What a nanobody needs to hold a Tyr- and Pro-rich patch on a thioredoxin-like protein

The target here is a thioredoxin-like fold domain-containing protein from Helicobacter, and the site poses a mixed chemical problem. A strand and the loops beside it offer tyrosines and prolines (Y152, P153, Y155, P157, with P135 close by). The neighbouring helices add small and greasy residues (A184, L187, L191), but also Q188 and the charged D180 and R181. A binder has to cover the greasy parts without stranding the polar ones. The binder is a nanobody, and its residues are numbered straight along the chain, not by an antibody scheme. The structures and the verdicts below all come from computation, and nobody has tested them at the bench.

Target sequence: MPRTQSLLHIICAIALCGALGGCKDSEDSTLQANELDKKTYAGLEDVFLDTGVIETKGKYMLLVFGANGCTYCENLKSDIKAQPNLREKLGEHFSAYYINTSYSKLHTFRIGEGATLQEHSIPTRKLAEIYRIGPTPTLVFATKDGRTILTYPSYLPPKQFNALLDFIAQGSWQKANGDDRQIATMLQQHLQAL

Starting nanobody: QVQLQESGGGLVQAGGSLRLSCAASGTTSGIIIAGWYRQAPGKEREFVATILSFGNTNYADSVKGRFTISRDNAKNTVYLQMNSLKPEDTAVYYCAVITLLDPGKYYWGQGTQVTVSS

In silico complex, binder last:
């Protein structure tokens, strides 16, 4: 009864998307979403790592959440393309990922160190929900063990973006001892002094 | 918590001008994104204008060249200068902001009525 076994196999795969009747996943749609997601950062593969596996690699993590039709997302990518100092700084100090929220893709998330290393499979929509993404672009900065340092919910022009990268990479935020209000105040002062 | 208070709405003749203000109070972390939206009776709320922390602006096509968004960071206040007003601009205007401390949340004002008579 190959028809019955094939249907059960398909139903089991679809059921992994949850019990909600709105699951639209298919193998072709998933493969197409993976290819479209990769095209989002075409020409920036020296900066943005493949989002299939998201890990810190012993560096700060930067997650850039973008979307189709997002003009400021394109401006940010264009700024990085145009400025070797931004590309060098991103490559040296960050494991950077560009995540396009217009596509649903499965990401392998590897966080922790040594014996505490954990691996989670997270779809794009759930990843955006976890980080509470509102506008695009949104820049999420995290420690090498994956704890969020700061979320910047906007585009930044190149001068300010460079300064934000320095603020994270130089460890300036550590003086706040985990106080989010103090981190925000320190960042605002840092950016306004430019 | 952020609270927004719009002001400056009212009745104006077509071709006239109004200046809307949106005063933010609460956290001192500052406003990263500010915007104006509007809703006419029976219609969905629509985008009018946004301004980012470092001055970048964006406008709906229907208001380009007539409306100007601006901000005064010292006063935590956002403005919408509306010139060459048309009856089609009649709506409740809402201010919205996103702050650094609450980066995934839009804070909304209560709205101010703008009525443009012919």
């Amino acid at each position: 009864m190959p028809r019955t076994q094939s249907l059960l196999h398909i139903i089991c795969a679809i059921a992994l998307c949850g019990a909600l009747g709105g699951c639209k996943d298919s193998e072709d749609s998933t493969l197409q979403a993976n290819e479209l997601d990769k095209k989002t950062y075409a020409g920036l593969e020296d900066v943005f790592l493949d989002t299939g596996v998201i890990e810190t690699k012993g560096k700060y993590m930067l997650l850039v959440f973008g979307a189709n039709g997002c003009t400021y997302c394109e401006n940010l990518k264009s700024d990085i393309k145009a400025q070797p100092n931004l590309r060098e700084k991103l490559g040296e100090h960050f494991s950077a990922y560009y995540i396009n929220t217009s596509y649903s893709k499965l990401h392998t998330f590897r966080i922790g160190e040594g014996a505490t290393l954990q691996e989670h499979s997270i779809p794009t929509r759930k990843l955006a929900e976890i980080y509470r993404i509102g506008p695009t672009p949104t820049l999420v900065f995290a420690t090498k063990d994956g704890r969020t340092i700061l979320t910047y919910p906007s585009y930044l022009p190149p001068k300010q973006f460079n300064a934000l990268l320095d603020f994270i990479a130089q460890g300036s935020w550590q003086k706040a001892n985990g106080d989010d209000r103090q981190i925000a105040t320190m960042l605002q002062q840092h950016l306004q002094a430019l | 918590q952020v609270q927004l208070q719009e002001s400056g709405g009212g009745l104006v003749q077509a071709g006239g001008s109004l200046r809307l203000s949106c005063a933010a109070s609460g956290t001192t972390s500052g406003i990263i994104i500010a915007g104006w939206y509007r809703q006419a009776p029976g219609k969905e709320r629509e985008f009018v204008a946004t301004i980012l922390s470092f001055g970048n602006t964006n406008y709906a096509d229907s208001v380009k060249g007539r409306f100007t968004i601006s901000r005064d960071n010292a006063k935590n206040t956002v403005y919408l200068q509306m010139n060459s007003l048309k009856p089609e601009d009649t709506a409740v205007y809402y201010c919205a902001v996103i702050t650094l401390l609450d980066p995934g949340k839009y804070y909304w004002g209560q709205g101010t009525q703008v009525t443009v008579s012919s």

Each mutant below was made on the best design so far and compared with it.

The first mutant was L100H, in CDR3. L100 lay against the target's Y152, A184 and Q188, a largely greasy contact. Judged against the best design so far, the L100H variant's predicted hold on the target was far looser, so the starting design stayed in place. The model couldn't settle on a placement for this mutant, so there were no new contacts to read. A likely reason is that histidine's polar ring is a poor substitute for a greasy side chain here.

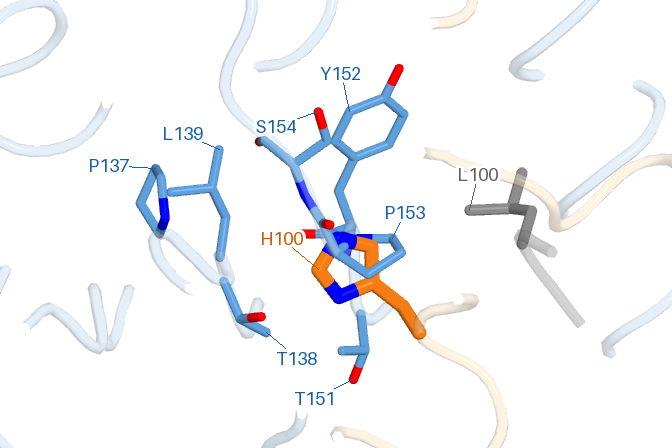
Close-up of L100H laid onto the earlier design's pose, with the old side chain gray, the new one orange and target residues including Y152, P153 and S154 blue. These views use one predicted model apiece and draw its polar contacts as dashes; the text goes by what most predictions agree on, which may be fewer bonds.

Next came L100R, at the same position and with the same starting contacts to Y152, A184 and Q188. With L100R, this binder was predicted to grip the target far worse, and it was dropped. Again no trustworthy placement came out. Arginine is long and positively charged, which probably suits this greasy contact badly.

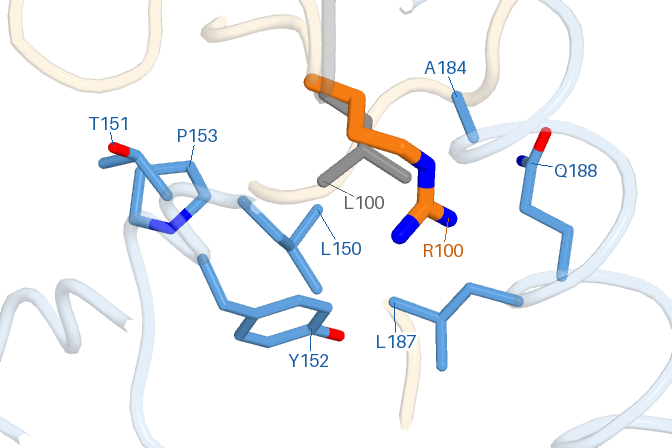
Close-up of L100R laid onto the earlier design's pose, with target residues including Y152, A184, L187 and Q188.

The A34S mutant changed a CDR1 residue that had no lasting contact with the target. Here's the takeaway for A34S: binding was predicted to improve, and this became the best design so far. S34 didn't touch the target either. The gains were in CDR2, where T50 now hydrogen-bonded to the target's Y72, as did the backbones of N56 and N58. The effect looks indirect, and the contacts don't show how S34 would cause it.

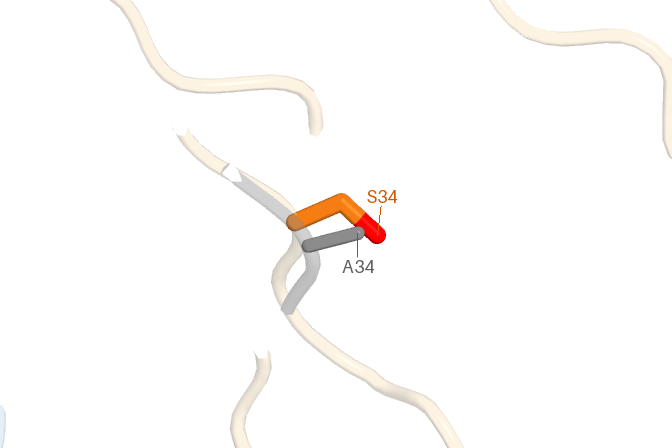
Close-up of A34S, where no target residue is close enough to be drawn.

I32V trimmed another CDR1 residue, one that rested on the target's Y152 and P153. I32V in the binder was likely on par with the best design so far, by prediction, so I32 was kept. V32 still covered Y152 and P153 and also reached S154. Valine is only slightly smaller and just as greasy, which probably explains the small effect.

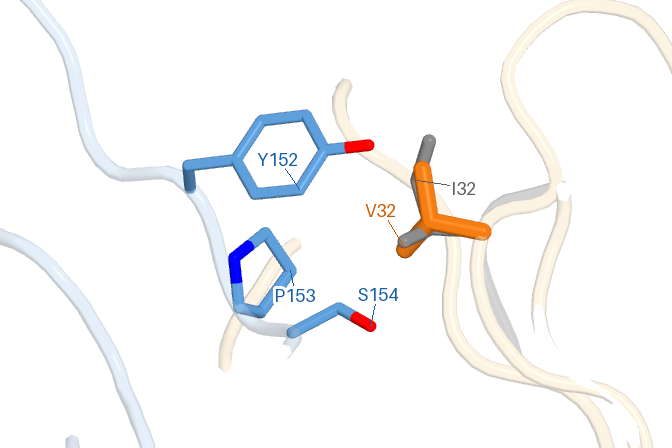
Close-up of I32V, with target residues Y152, P153 and S154.

The N58K mutant changed the end of CDR2. N58 sat against the target's T71 and Y72, and its backbone hydrogen-bonded to Y72. Judged against the best design so far, the N58K variant's predicted hold on the target was looser, and it wasn't carried forward. K58 only grazed T71 and Y72, its backbone bond was gone, and so was T50's hydrogen bond to Y72. Lysine's long, charged chain seems a poor match for these uncharged neighbours.

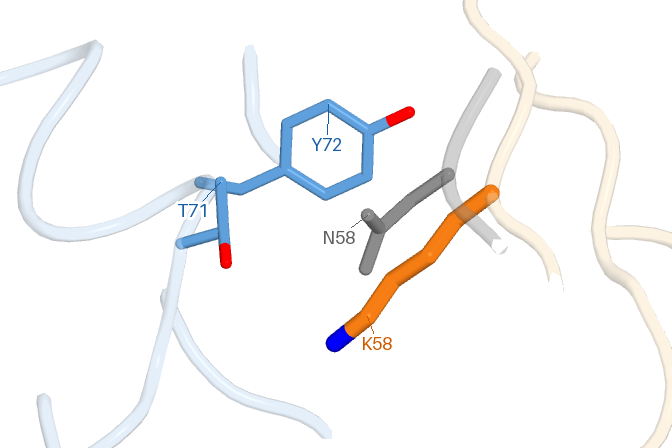
Close-up of N58K, with target residues T71 and Y72.

L100P returned to CDR3, where L100 was now resting on the target's Y152 and A184. With L100P, this binder was predicted to grip the target far worse, and the mutation was discarded. Once more the model gave no dependable placement. Proline isn't polar, so polarity can't be the trouble this time; its rigid ring may not suit the loop, or may not fill leucine's space.

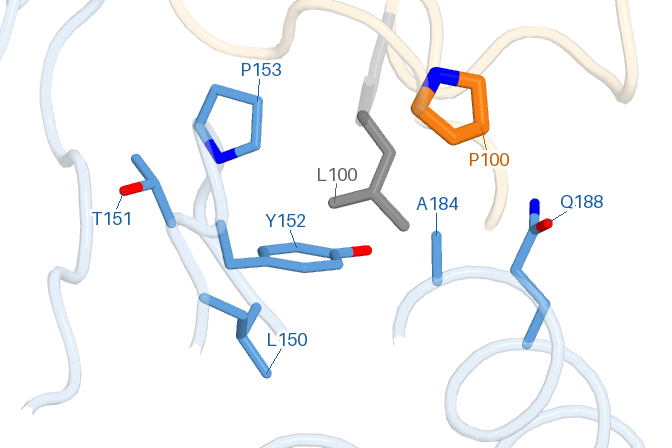
Close-up of L100P laid onto the earlier design's pose, with target residues including Y152, P153, A184 and Q188.

N56G stripped the side chain from a CDR2 residue. N56 had packed against the target's Y72 and Y155, with its backbone hydrogen-bonded to Y72. Here's the takeaway for N56G: binding was predicted to deteriorate, so N56 stayed. G56 kept only a slight touch on Y72. The hydrogen bonds from T50 and the N58 backbone to Y72 disappeared too, along with N58's packing there. Glycine has no side chain to lay against the tyrosines, which is probably part of the loss.

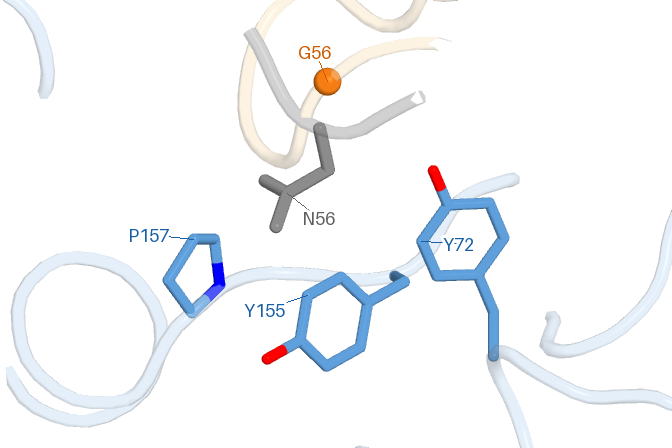
Close-up of N56G, with target residues Y72, Y155 and P157.

In L101Y, the CDR3 residue being replaced was a leucine lying on the target's R181 and A184. L101Y in the binder was likely on par with the best design so far, again by prediction, and it wasn't adopted. Y101 kept R181 and A184, added packing on T185, and hydrogen-bonded to T185 and Q188. Tyrosine can be both greasy and polar, so it fits this mixed surface, but the contacts don't show why the extra ones brought no predicted gain.

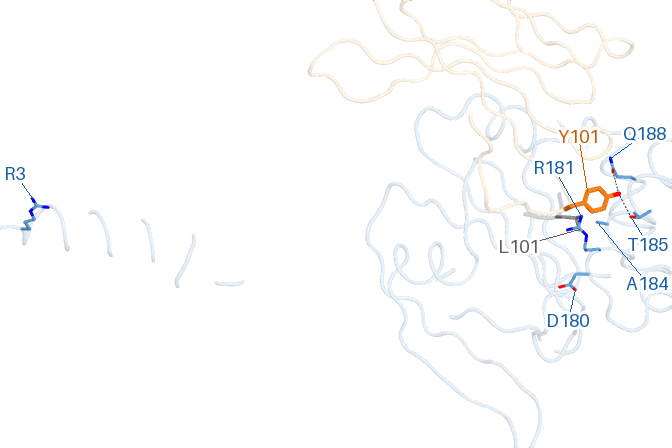
Close-up of L101Y, with target residues including R181, A184, T185 and Q188.

L100I swapped the CDR3 leucine on Y152 and A184 for its isomer. Judged against the best design so far, the L100I variant's predicted hold was neither firmer nor looser, and L100 was retained. I100 rested on the same Y152 and A184, though neighbouring L101 let go of A184. Isoleucine matches leucine in size and greasiness, which likely kept the contact intact.

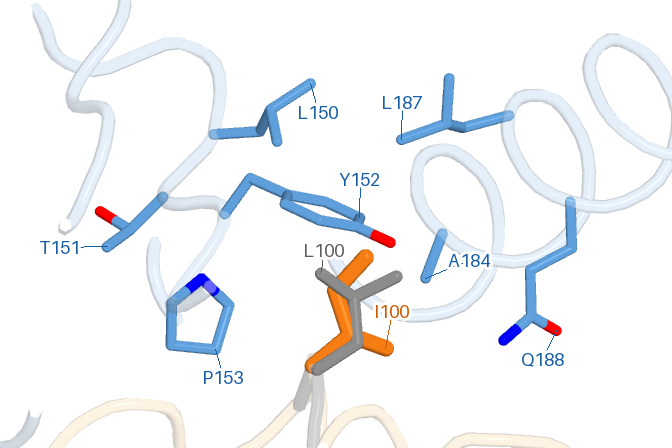
Close-up of L100I, with target residues including Y152, A184, L187 and Q188.

The I98A mutant shortened a CDR3 residue that packed on the target's P135 and P153. With I98A, this binder was predicted to grip the target worse, and I98 stayed. A98 just brushed P135 and no longer reached P153. Elsewhere I32 picked up S154 and Y106 picked up P135, while L101 lost A184. Alanine is probably too small to cover the prolines, and the gains nearby didn't make up for it.

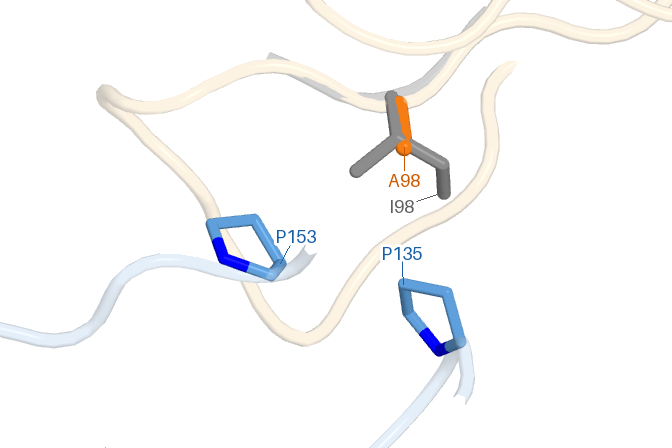
Close-up of I98A, with target residues P135 and P153.

F54L replaced the aromatic residue of CDR2, which covered the target's L156, P157, Q160 and L191. Here's the takeaway for F54L: binding was predicted to deteriorate badly, so F54 was kept. L54 held on to P157 and Q160 but lost L156 and L191. The T50 and N58 bonds to Y72 went as well, and so did N56's packing on Y155. Leucine is greasy but smaller than phenylalanine and has no flat ring, so it likely leaves part of this patch uncovered.

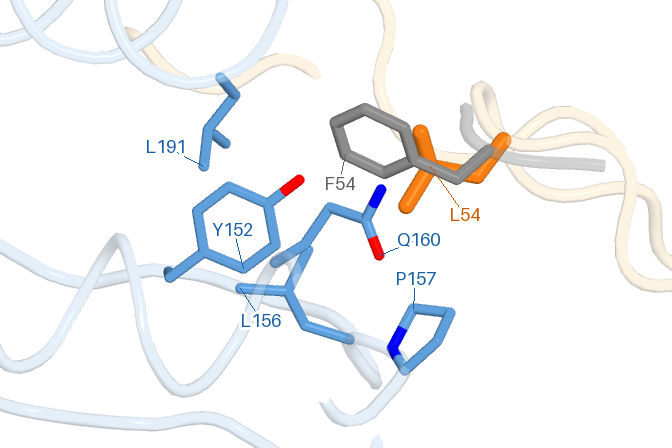
Close-up of F54L, with target residues Y152, L156, P157, Q160 and L191.

P103H changed a CDR3 proline that packed on the target's T151 and P153. P103H in the binder was likely a far poorer binder than the best design so far, as modelled, and it went no further. H103 left T151 and P153 and lay against R132 instead, while I32 gained S154. Trading a greasy contact for one between histidine and a charged arginine is a plausible cause.

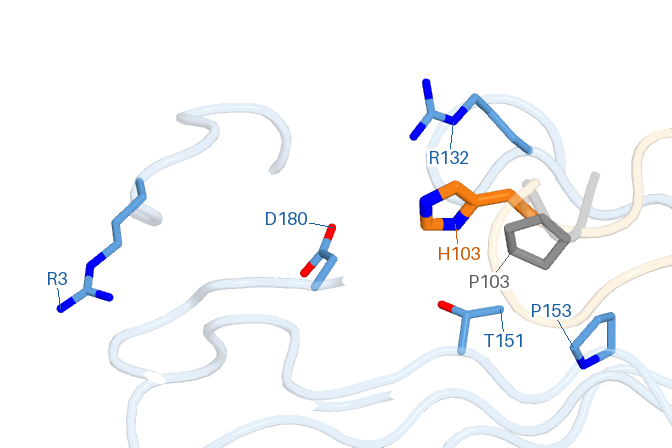
Close-up of P103H, with target residues including R132, T151 and P153.

S53Q lengthened a CDR2 side chain that had only a slight touch on the target's Y152. Judged against the best design so far, the S53Q variant's predicted hold on the target was firmer, and it took over as the best design so far. Q53 hydrogen-bonded to both Y152 and Q188. Glutamine's longer polar chain probably lets it reach partners that serine was too short to meet.

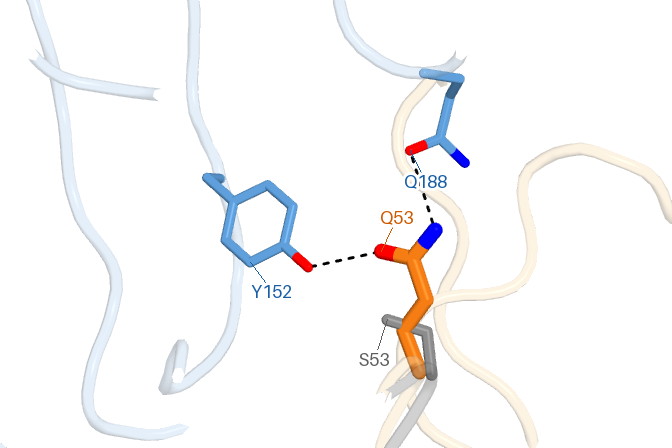
Close-up of S53Q, with target residues Y152 and Q188.

G30L put a greasy side chain into CDR1, where G30 had only grazed the target's Q188. With G30L, this binder was predicted to grip the target about the same, so the glycine stayed. L30 packed on A184, but L101 lost that same residue and Y106 lost G134. The new greasy contact seems to have replaced old ones more than added to them.

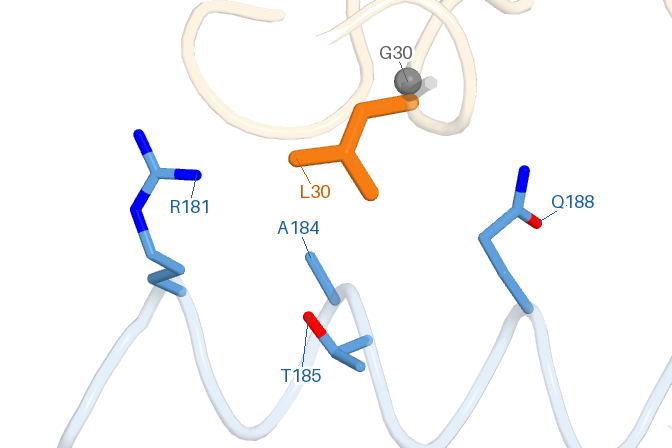
Close-up of G30L, with target residues R181, A184, T185 and Q188.

I98V went back to the CDR3 residue resting on the target's P135 and P153. Here's the takeaway for I98V: binding was predicted to improve, and this mutant became the best design so far. V98 kept P135 and P153, and Y106 now packed on P135 as well. Valine is slightly smaller yet still greasy enough to cover the prolines. The Y106 contact can't be the whole story, since it also appeared in I98A, which was predicted to be worse.

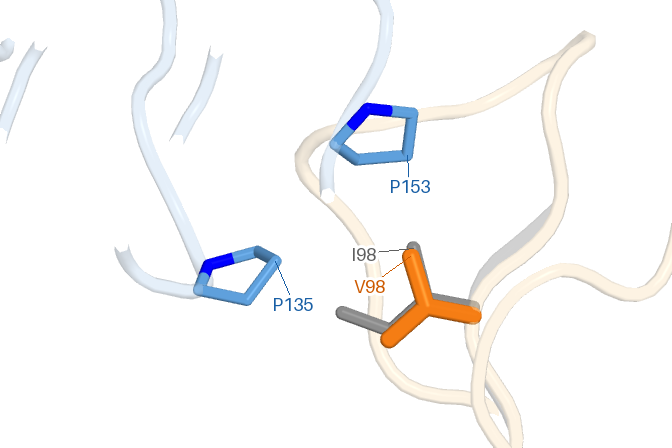
Close-up of I98V, with target residues P135 and P153.

P103M was another change to the CDR3 proline on the target's T151 and P153. P103M in the binder was likely a far poorer binder than the best design so far, going by the model, and P103 was kept. M103 still packed on T151 but lost P153. Methionine is greasy, so greasiness alone doesn't seem to be enough; its floppy chain may be a worse match than proline's compact, rigid ring.

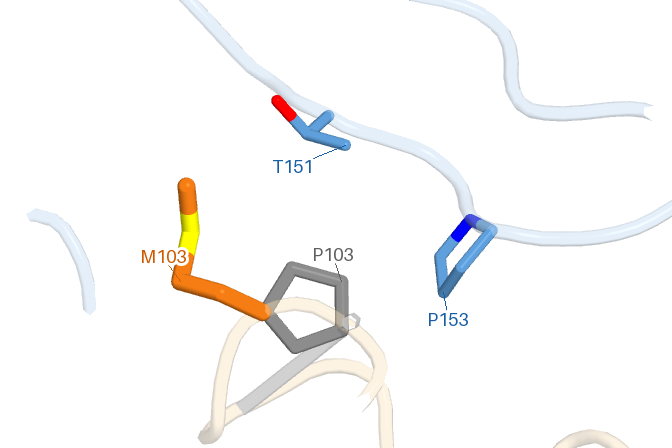
Close-up of P103M, with target residues T151 and P153.

The overall best design was therefore the start plus A34S + S53Q + I98V, and it was predicted to bind far better than the starting design.

Final nanobody: QVQLQESGGGLVQAGGSLRLSCAASGTTSGIIISGWYRQAPGKEREFVATILQFGNTNYADSVKGRFTISRDNAKNTVYLQMNSLKPEDTAVYYCAVVTLLDPGKYYWGQGTQVTVSS

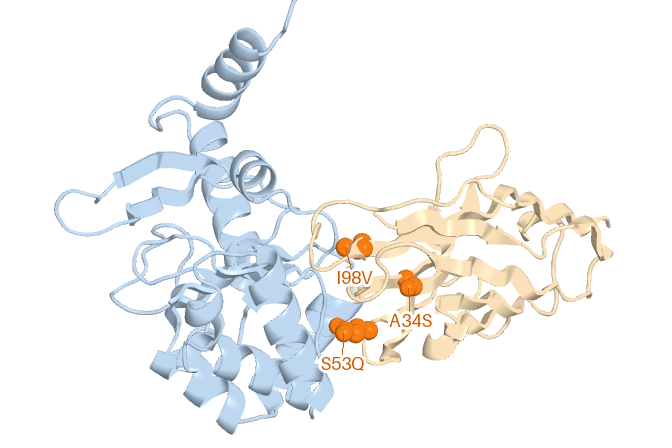
The whole final complex, with the target pale blue, the binder pale orange and the side chains that differ from the start shown as orange spheres.

So what does this target want from a binder? In CDR3, the predictions favor a greasy, branched side chain at 100 against Y152 and A184: leucine and isoleucine were level, while histidine, arginine and proline were all far worse. At 98 they favor valine over isoleucine against P135 and P153, with alanine too small. At 103 they favor proline, since histidine and methionine both lost P153. Position 101 looks more tolerant, as leucine and tyrosine came out level.

In CDR2, they favor phenylalanine at 54 across L156, P157, Q160 and L191, and a glutamine at 53 that can hydrogen-bond to Y152 and Q188. Asparagine suits 56 and 58, next to Y72; avoid glycine at the first and lysine at the second. In CDR1, isoleucine and valine did equally well at 32, and filling in G30 brought nothing. Serine at 34 is favored for reasons the contacts don't reveal.

Some points stay open. I33 and L52 also sit on the target in the final model but were never varied. The starting model's salt bridge from D102 to the target's R132 isn't among the final design's contacts, so I wouldn't build around it.